The surface the binder covers on this target, a DUF2283 domain-containing protein from the Terrabacteria group, is mixed: strands carrying hydrophobic, histidine and acidic residues, with a short stretch of helix beside them. The binder is an antibody Fv with a heavy chain (HC) and a light chain (LC). Structures and binding outcomes alike are computer predictions here; nothing has been measured.

Target sequence: MESTSANGDHQHEHVFQEVYLSNAVAISEETTHGTVTLELFERGLVMHMEKEEGLELARAFTALARYLED
Starting design, HC then LC: VH: EVQLVESGGGLVQPKGSLKLSCAASGFTFSNYSMNWVRQAPGKGLEWVARIMSKNFKYATYYADSVKDRFTISRDDSQSMLYLQMNNLKTEDTAMYYCVRLVEIVDGGYYAKYFDYWGQGTLVTVSA VL: DIQMTQSTSSLSASLGDRVTISCRASQDVNNYLNWYQQKPDGTVKVLIYYADNLQSGVPSRFSGSGSGTDYSLTISNLEQEDIATYFCQQNLYRPPTFGGGTKLEIK

Modelled complex:
């Protein structure tokens, strides 16, 4: 899936919506193409995710959270 | 045609207050994060504040130099952006620009930049 | 905050010249680097985003290059309308920060 065509970027608005937002982290979705972006503002990290990648990371971080809380 | 038109600048004494406005047209205002960027006379550009779109619940962010003194707000029904400036200092003297933030995702990269700028409104803070 | 340095504050060139304006970031900004043009009347527009992408409507004589901490804006075949001040800006870290600007004058 392409996020935009060469003409689409300048003729169509890119609309993003919040998945998660804090002072340190943003996860957002570009609503037309479903592209998901993770930003770690203090680390200068930007990462794009497809659905399958996002679900795998969610499983990994859920495991991490359980480890840290227990 | 995208247009951003600032107003409300003027001369004000230190510790005074002033409210800037920006009228937006030519785009779906509620879909965009909006910003104020300023330029002191003879100096460079400094980002001041951001208010995110409705989809981000209008989250706000401020430069440290204006935090707790300035409040950014928006009225999507009127396509208006505002900057309430309180406890003004001489260092706040600048041209204030209303600026639209564009976010794009293209071919594995993500970009954020200020694509449309208003003409600016001048704020002068002097004793 | 990320410091953006444009070591040349003022630059003078002739019509038709090729000029290069440099920008250095205090740390790696991973191509999240934009270029803006401010005309003498104060109007500002974006020229280049994400290091080397040309904004629609900007003449192809403008180009961007670089990576990591070192970036450049090149203007080929300089024209009278290119009299302006040019600012780089990083948008990877918060807050977004600008270089000090490079004022371009035509001889």
């Amino acid at each position: 899936m392409e996020s935009t065509s060469a003409n689409g970027d300048h003729q169509h608005e890119h609309v993003f919506q919040e998945v998660y937002l804090s002072n340190a982290v943003a996860i957002s979705e570009e609503t037309t193409h479903g592209t998901v972006t993770l930003e770690l503002f203090e680390r200068g990290l930007v990462m794009h995710m497809e659905k399958e990648e996002g679900l795998e990371l969610a499983r990994a971080f859920t495991a991490l959270a359980r480890y840290l809380e227990d | 045609e995208v247009q951003l038109v600032e107003s409300g600048g003027g001369l004000v004494q230190p510790k005074g207050s002033l409210k800037l406005s920006c009228a937006a047209s030519g785009f779906t205002f509620s879909n965009y994060s909006m910003n104020w960027v300023r330029q002191a006379p003879g100096k460079g550009l400094e980002w001041v504040a951001r208010i995110m779109s409705k989809n981000f619940k209008y989250a706000t962010y401020y430069a440290d130099s204006v935090k707790d003194r300035f409040t950014i707000s928006r009225d999507d029904s009127q396509s208006m952006l505002y900057l309430q400036m309180n406890n003004l200092k001489t260092e706040d003297t600048a041209m204030y620009y209303c600026v639209r933030l564009v976010e794009i995702v293209d071919g594995g990269y993500y970009a954020k930049y200020f694509d449309y700028w208003g003409q600016g409104t001048l704020v002068t803070v002097s004793a | 905050d990320i410091q953006m340095t444009q070591s040349t504050s003022s630059l003078s060139a002739s019509l038709g010249d090729r000029v290069t304006i440099s920008c250095r970031a205090s740390q790696d900004v991973n191509n999240y680097l934009n270029w803006y043009q401010q005309k003498p009347d104060g109007t500002v527009k974006v020229l280049i985003y994400y290091a080397d992408n040309l904004q629609s409507g900007v003449p192809s004589r403008f180009s961007g290059s670089g990576s990591g901490t070192d970036y450049s804006l090149t203007i080929s075949n300089l024209e009278q309308e290119d009299i302006a001040t040019y600012f780089c800006q990083q948008n990877l870290y918060r807050p977004p920060t600008f270089g000090g600007g490079t004022k371009l004058e035509i001889k």

Residues are numbered sequentially along each chain, not by an antibody scheme. In the starting model, HC CDR-H2 lies along target F16, Q17 and E18, with HC K57 forming a salt bridge to E18. CDR-H3 reaches target H14, F16, E39, V46 and H48, while LC CDR-L3 covers target F41, R43 and G44.

## Trial 1: HC Y32I + F56L

Both substitutions replace an aromatic side chain with an aliphatic one. HC Y32, in CDR-H1, rests on target E13. HC F56, in CDR-H2, spreads across target F16, Q17, E18, L21 and S28.

The variant is less likely to bind, by the model, and the working design stays as it was. No reliable placement emerges, so new contacts cannot be read. Losing two aromatic rings may be the cause, but the pair cannot be separated.

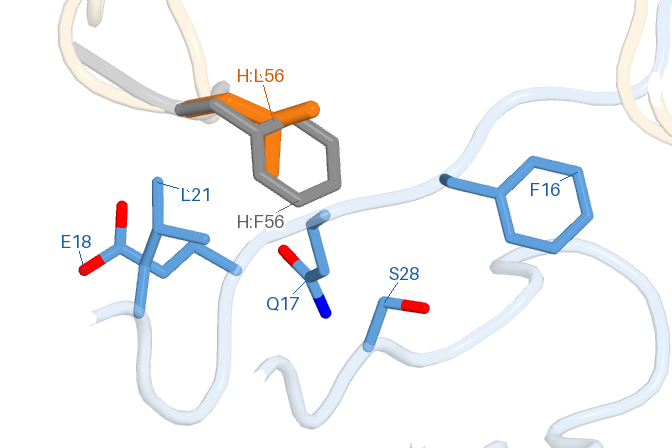
HC F56L, old side chain gray and new one orange, laid onto the earlier pose beside target F16, Q17, E18, L21 and S28 in blue. Each close-up shows one of several predicted models, with close polar atoms joined by dashes; the text follows the consensus of the predictions, so the two can differ.

## Trial 2: HC N31D + K112V + Y113H, LC P96A

HC N31 (CDR-H1) sits against target V15, and HC K112 (CDR-H3) forms a salt bridge with target E39. HC Y113 and LC P96 (CDR-L3) have no steady target contact.

Computed binding goes down sharply, and the working design is kept. The variant's interface is too uncertain to interpret. Valine cannot replace the positive charge that K112 offers E39, a likely part of the loss, though four changes arrive together.

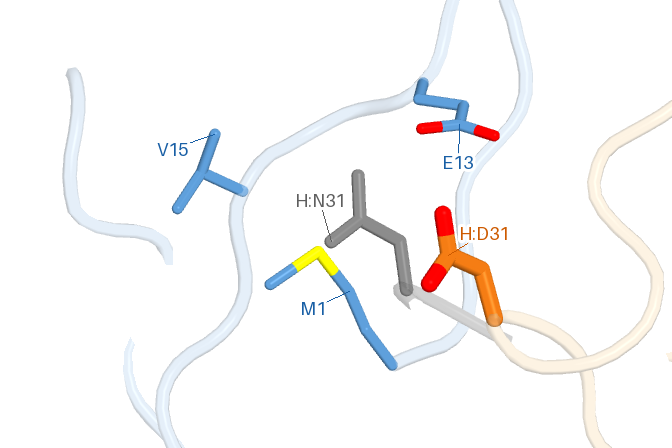
HC N31D near target M1, E13 and V15.

## Trial 3: HC Y32W + I104V, LC Y32L + S56V

HC Y32 touches target E13, HC I104 (CDR-H3) touches H14, and LC Y32 (CDR-L1) lies against V46. LC S56, in CDR-L2, makes no steady contact.

By the model, this variant is less likely to bind than the working design, which remains in place. Its pose is not dependable. Three contacting positions change at once, so the result cannot be assigned to any of them.

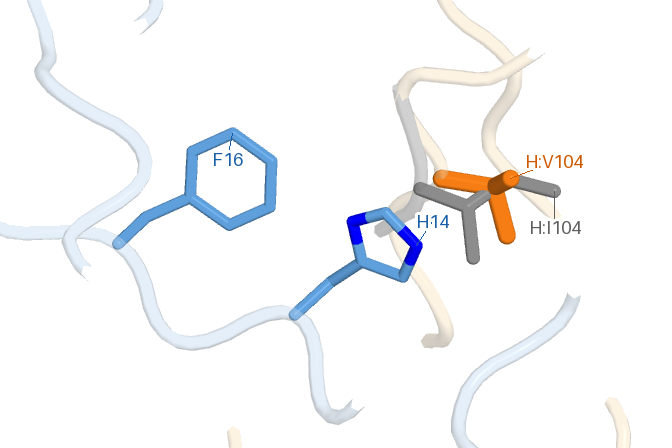
HC I104V near target H14 and F16.

## Trial 4: HC R100K + Y109Q

Both positions are in CDR-H3. HC R100 has no steady target contact; HC Y109 only grazes target H48.

Computed binding goes up, and both substitutions enter the working design. Neither new side chain gains a steady contact. HC V105 now rests on target H48, but contacts from N31 to V15 and V105 to T35 disappear, as does the Y110 backbone hydrogen bond to H48. These contacts do not explain the gain.

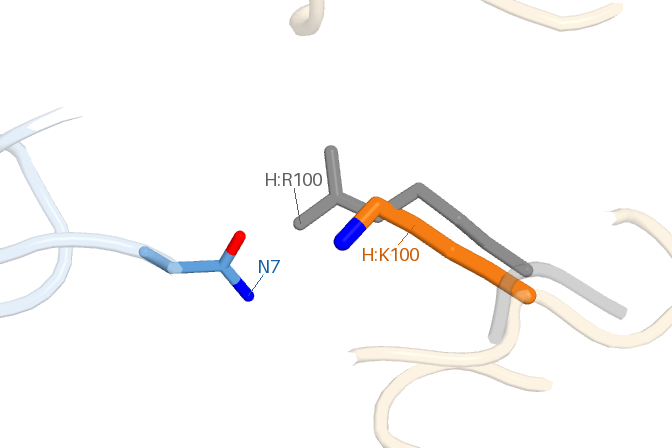
HC R100K, with target N7 nearby.

## Trial 5: HC Y110V + D115S

HC Y110, in CDR-H3, covers target F16, T37, E39, V46 and H48. HC D115, at the end of the same loop, has no steady target contact.

The variant is more likely to bind, by the model, and both changes are carried forward. V110 keeps F16, V46 and H48 but gives up T37 and E39. The pose shifts: K100 forms a salt bridge with target E13, N31 regains V15, and the N55 backbone hydrogen-bonds to Q17. The new pairing of opposite charges may outweigh the lost tyrosine contacts.

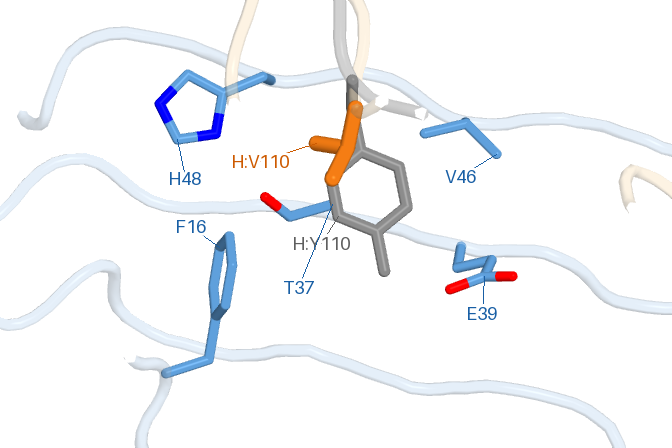
HC Y110V beside target F16, T37, E39, V46 and H48.

## Trial 6: HC K100R + E103K + Q109Y + V110Y

Three of these CDR-H3 substitutions restore starting residues; E103K is new. K100 holds its salt bridge with target E13. E103 touches F16 and pairs backbone to backbone with H14. Q109 grazes V46 and H48, while V110 rests on F16, V46 and H48.

Computed binding falls a long way, and the working design does not change. Y110 recovers T37 and E39, even adding a hydrogen bond to E39, yet R100 has no steady contact and the E103 backbone pairing is gone. Arginine keeps lysine's charge, so charge alone cannot explain the lost salt bridge. The shifted loop may matter more than the extra tyrosine contacts.

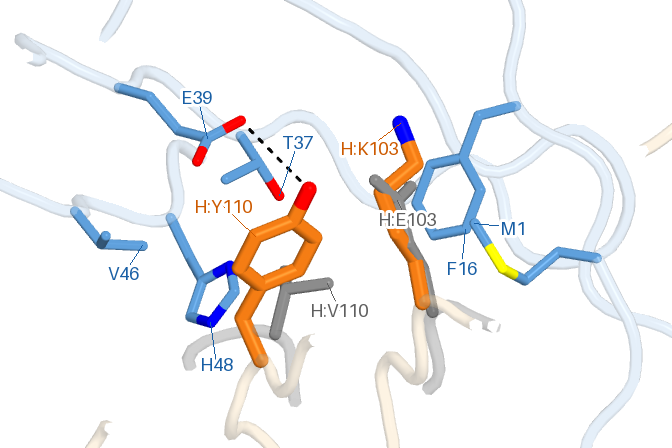
HC V110Y and E103K near target M1, F16, T37, E39, V46 and H48.

## Trial 7: LC Y93W

LC Y93, in CDR-L3, lies against target R43 and G44. This substitution is made alone.

The model rates the variant more likely to bind, and W93 joins the working design. Tryptophan keeps both contacts, and the neighboring LC R94 side chain gains a hydrogen bond to the backbone of target N23. The larger aromatic surface probably suits this spot, and here the credit belongs to a single change.

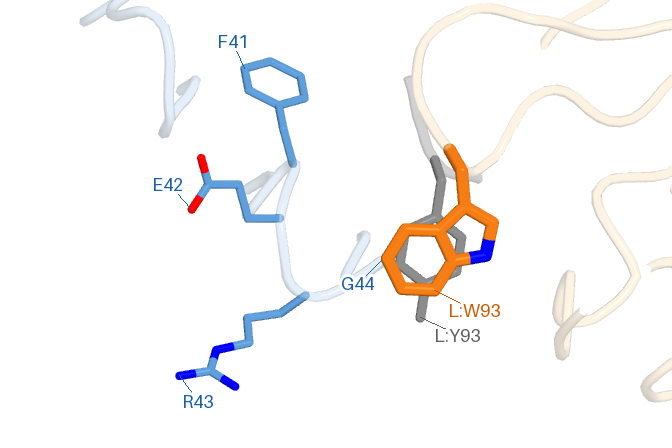
LC Y93W beside target F41, E42, R43 and G44.

## Trial 8: HC V105T, LC S56K

HC V105, in CDR-H3, packs against target H14, F16 and H48, and its backbone hydrogen-bonds to H14. LC S56 only grazes target D9 and Q11.

Computed binding drops heavily; the working design is retained. T105 keeps only H48, K56 finds no steady contact, and the shifted pose loses backbone hydrogen bonds made by N55, E103 and G108. Threonine is close to valine in size but more polar, which may suit this packed position poorly. K56 could also contribute.

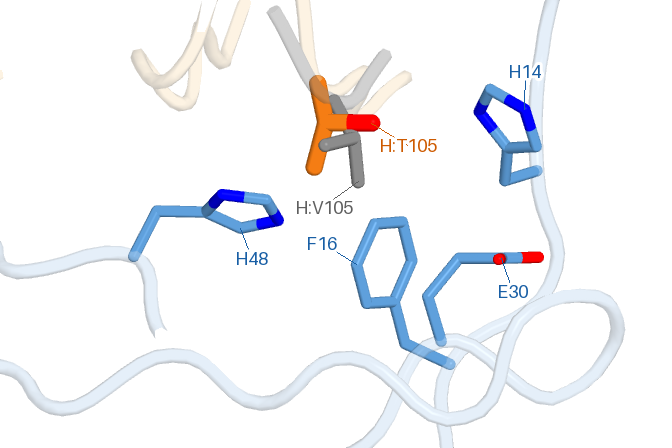
HC V105T near target H14, F16, E30 and H48.

## Trial 9: HC D106N + G108D + Y113F, LC S56T

In CDR-H3, HC G108 pairs backbone to backbone with target H48, D106 has no steady contact, and Y113 grazes Q11. LC S56 brushes D9 and Q11.

Computed binding goes up, and all four substitutions are adopted. D108 preserves the backbone pairing, and the other three positions still make little or no contact. The Q109 side chain gains a hydrogen bond to the backbone of target V46, while LC Y49 leaves Q11. The added polar contact may help, but no single substitution can be credited.

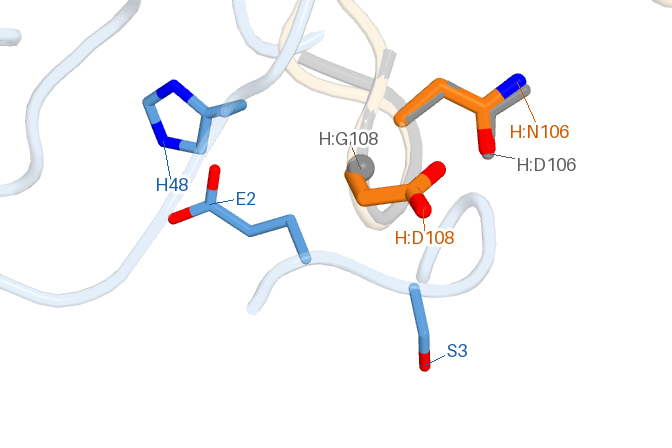
HC G108D and D106N near target E2, S3 and H48.

## Trial 10: HC V102A + F113W

HC V102, in CDR-H3, packs against target E13. HC F113, farther along the loop, grazes Q11.

The variant is much less likely to bind, by the model, so the working design stands. Neither new residue has a steady target contact. The pose moves, and hydrogen bonds from HC Y32 to E13 and LC Q55 to Q11 vanish. Alanine's smaller side chain may leave E13 poorly covered, although F113W could be responsible as well.

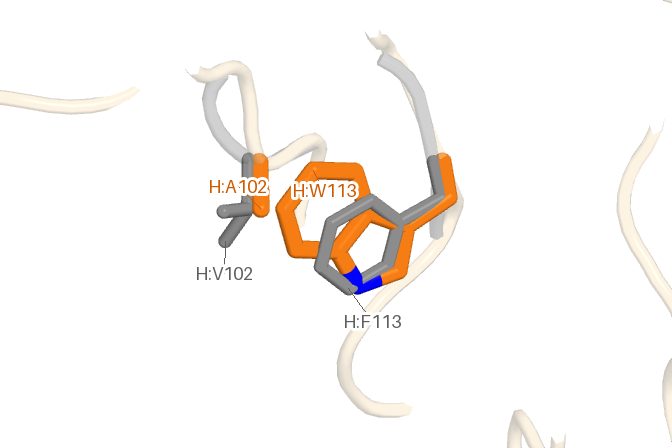
HC F113W and V102A, with the old binder laid onto the new pose and no target residue close enough to draw.

## Trial 11: HC N55P + F56S + E103Y, LC Y32G

The HC N55 side chain hydrogen-bonds to the backbone of target F16, and its backbone bonds with Q17 and E18. F56 covers F16, Q17, E18 and S28. E103 touches F16 and pairs with H14 through its backbone; LC Y32 lies on V46.

Computed binding collapses, and nothing is carried forward. The new interface cannot be placed with confidence. Proline has no side-chain amide and serine has no aromatic ring, so much of the CDR-H2 contact is probably lost, with the other two changes still confounding the result.

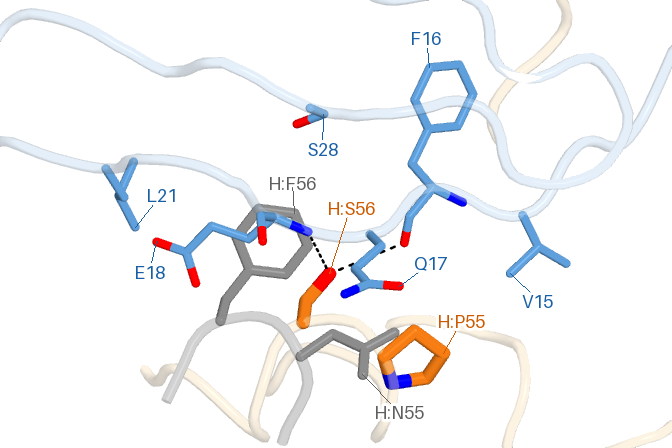
HC F56S and N55P near target V15, F16, Q17, E18, L21 and S28.

## Trial 12: HC F56L + K112Y

F56 again covers target F16, Q17, E18 and S28, and K112 holds its salt bridge to E39.

The model makes this variant far less likely to bind, leaving the working design intact. It offers no trustworthy contacts. Tyrosine lacks lysine's positive charge and leucine lacks phenylalanine's ring; either loss could contribute.

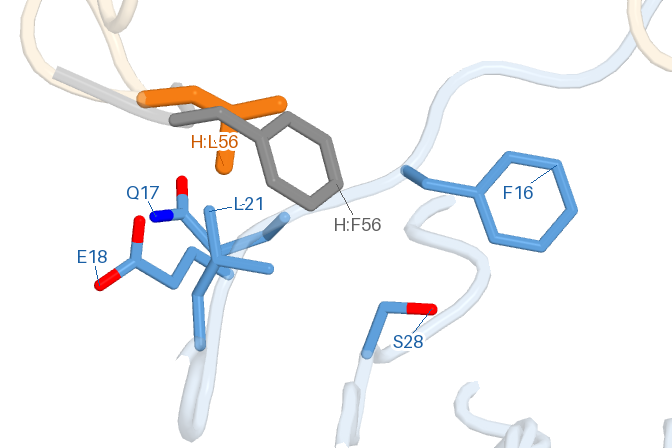
HC F56L laid onto the earlier pose beside target F16, Q17, E18, L21 and S28.

## Trial 13: HC N31K + N55T, LC L92Y + R94N

HC N31 sits on target V15, and N55 makes its hydrogen bonds to F16, Q17 and E18. In CDR-L3, LC L92 touches G44 and R94 packs against F41.

Computed binding goes down by a large margin, and the working design is unchanged. Again the pose is unclear. Asparagine is shorter than arginine and uncharged, so contact with F41 may suffer, but the four substitutions cannot be untangled.

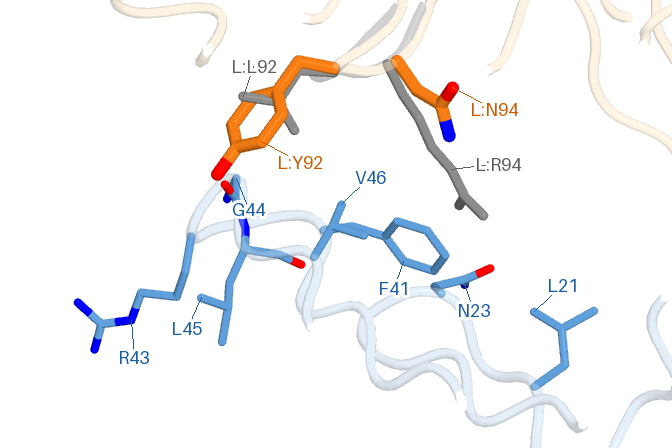
LC L92Y and R94N laid onto the earlier pose near target L21, N23, F41, R43, G44, L45 and V46.

## Trial 14: HC V105T, LC R94Q

HC V105 packs against target H14 and H48, with a backbone hydrogen bond to H14. LC R94 rests on F41.

The variant is far less likely to bind, by the model, and the working design holds. T105 keeps its earlier contacts and adds F16 and E30, so its contacts do not account for the drop. Q94 loses F41, perhaps because it is shorter and lacks arginine's charge.

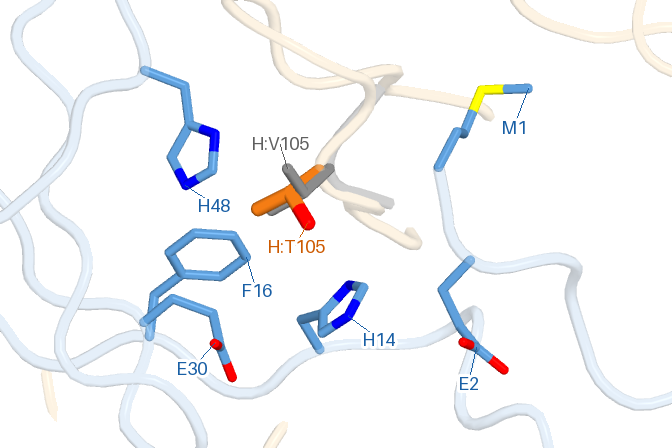
HC V105T near target M1, E2, H14, F16, E30 and H48.

## Trial 15: LC L92V

LC L92, in CDR-L3, packs against target G44. It is the only residue changed.

Computed binding goes down, and leucine stays. V92 still touches G44, and W93 adds E42, but the hydrogen bonds from HC Q109 to the V46 backbone and LC Q55 to Q11 are lost. Valine's smaller side chain may support this region less well.

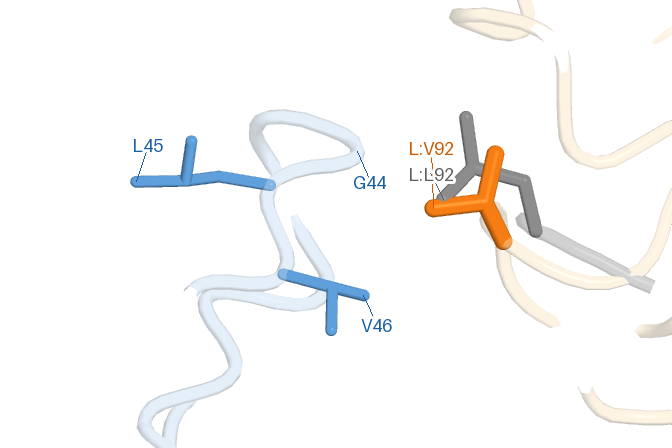
LC L92V beside target G44, L45 and V46.

## What this target wants from a binder

The design adopted in trial 9 is the overall best, and it is predicted to be far more likely to bind than the start.

Final design, HC then LC: VH: EVQLVESGGGLVQPKGSLKLSCAASGFTFSNYSMNWVRQAPGKGLEWVARIMSKNFKYATYYADSVKDRFTISRDDSQSMLYLQMNNLKTEDTAMYYCVKLVEIVNGDQVAKFFSYWGQGTLVTVSA VL: DIQMTQSTSSLSASLGDRVTISCRASQDVNNYLNWYQQKPDGTVKVLIYYADNLQTGVPSRFSGSGSGTDYSLTISNLEQEDIATYFCQQNLWRPPTFGGGTKLEIK

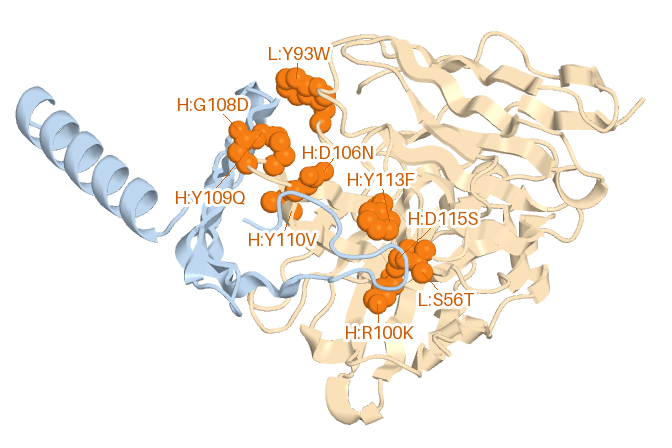
The whole final complex, target pale blue and binder pale orange, with side chains that differ from the start as orange spheres.

The predictions favor an aromatic residue at HC 56, over target F16 to E18, and asparagine at HC 55, whose side chain and backbone both bond there. Every replacement tried at either position fares worse, though always in company. Lysine suits HC 112, opposite target E39, and HC 100, where it can reach E13. HC K57 pairs with E18 but is never varied.

In CDR-H3, compact hydrophobic residues look best: valine at HC 102, 105 and 110. Tyrosine at 110 touches more of the target yet appears only in the weaker-ranked versions, so more contacts do not guarantee better predicted binding. Glutamine at HC 109 can bond to the V46 backbone, but its benefit is never isolated.

On the light chain, the clearest evidence comes from single changes: tryptophan is favored over tyrosine at LC 93, against R43 and G44, and leucine over valine at LC 92. Arginine at LC 94, against F41, is also worth keeping, with less certainty.

The predictions advise against removing the positive charge facing E39, stripping the aromatic ring from HC 56, or placing threonine at HC 105. They also caution against disturbing several contacting positions at once, which often leaves no clear pose from which to learn.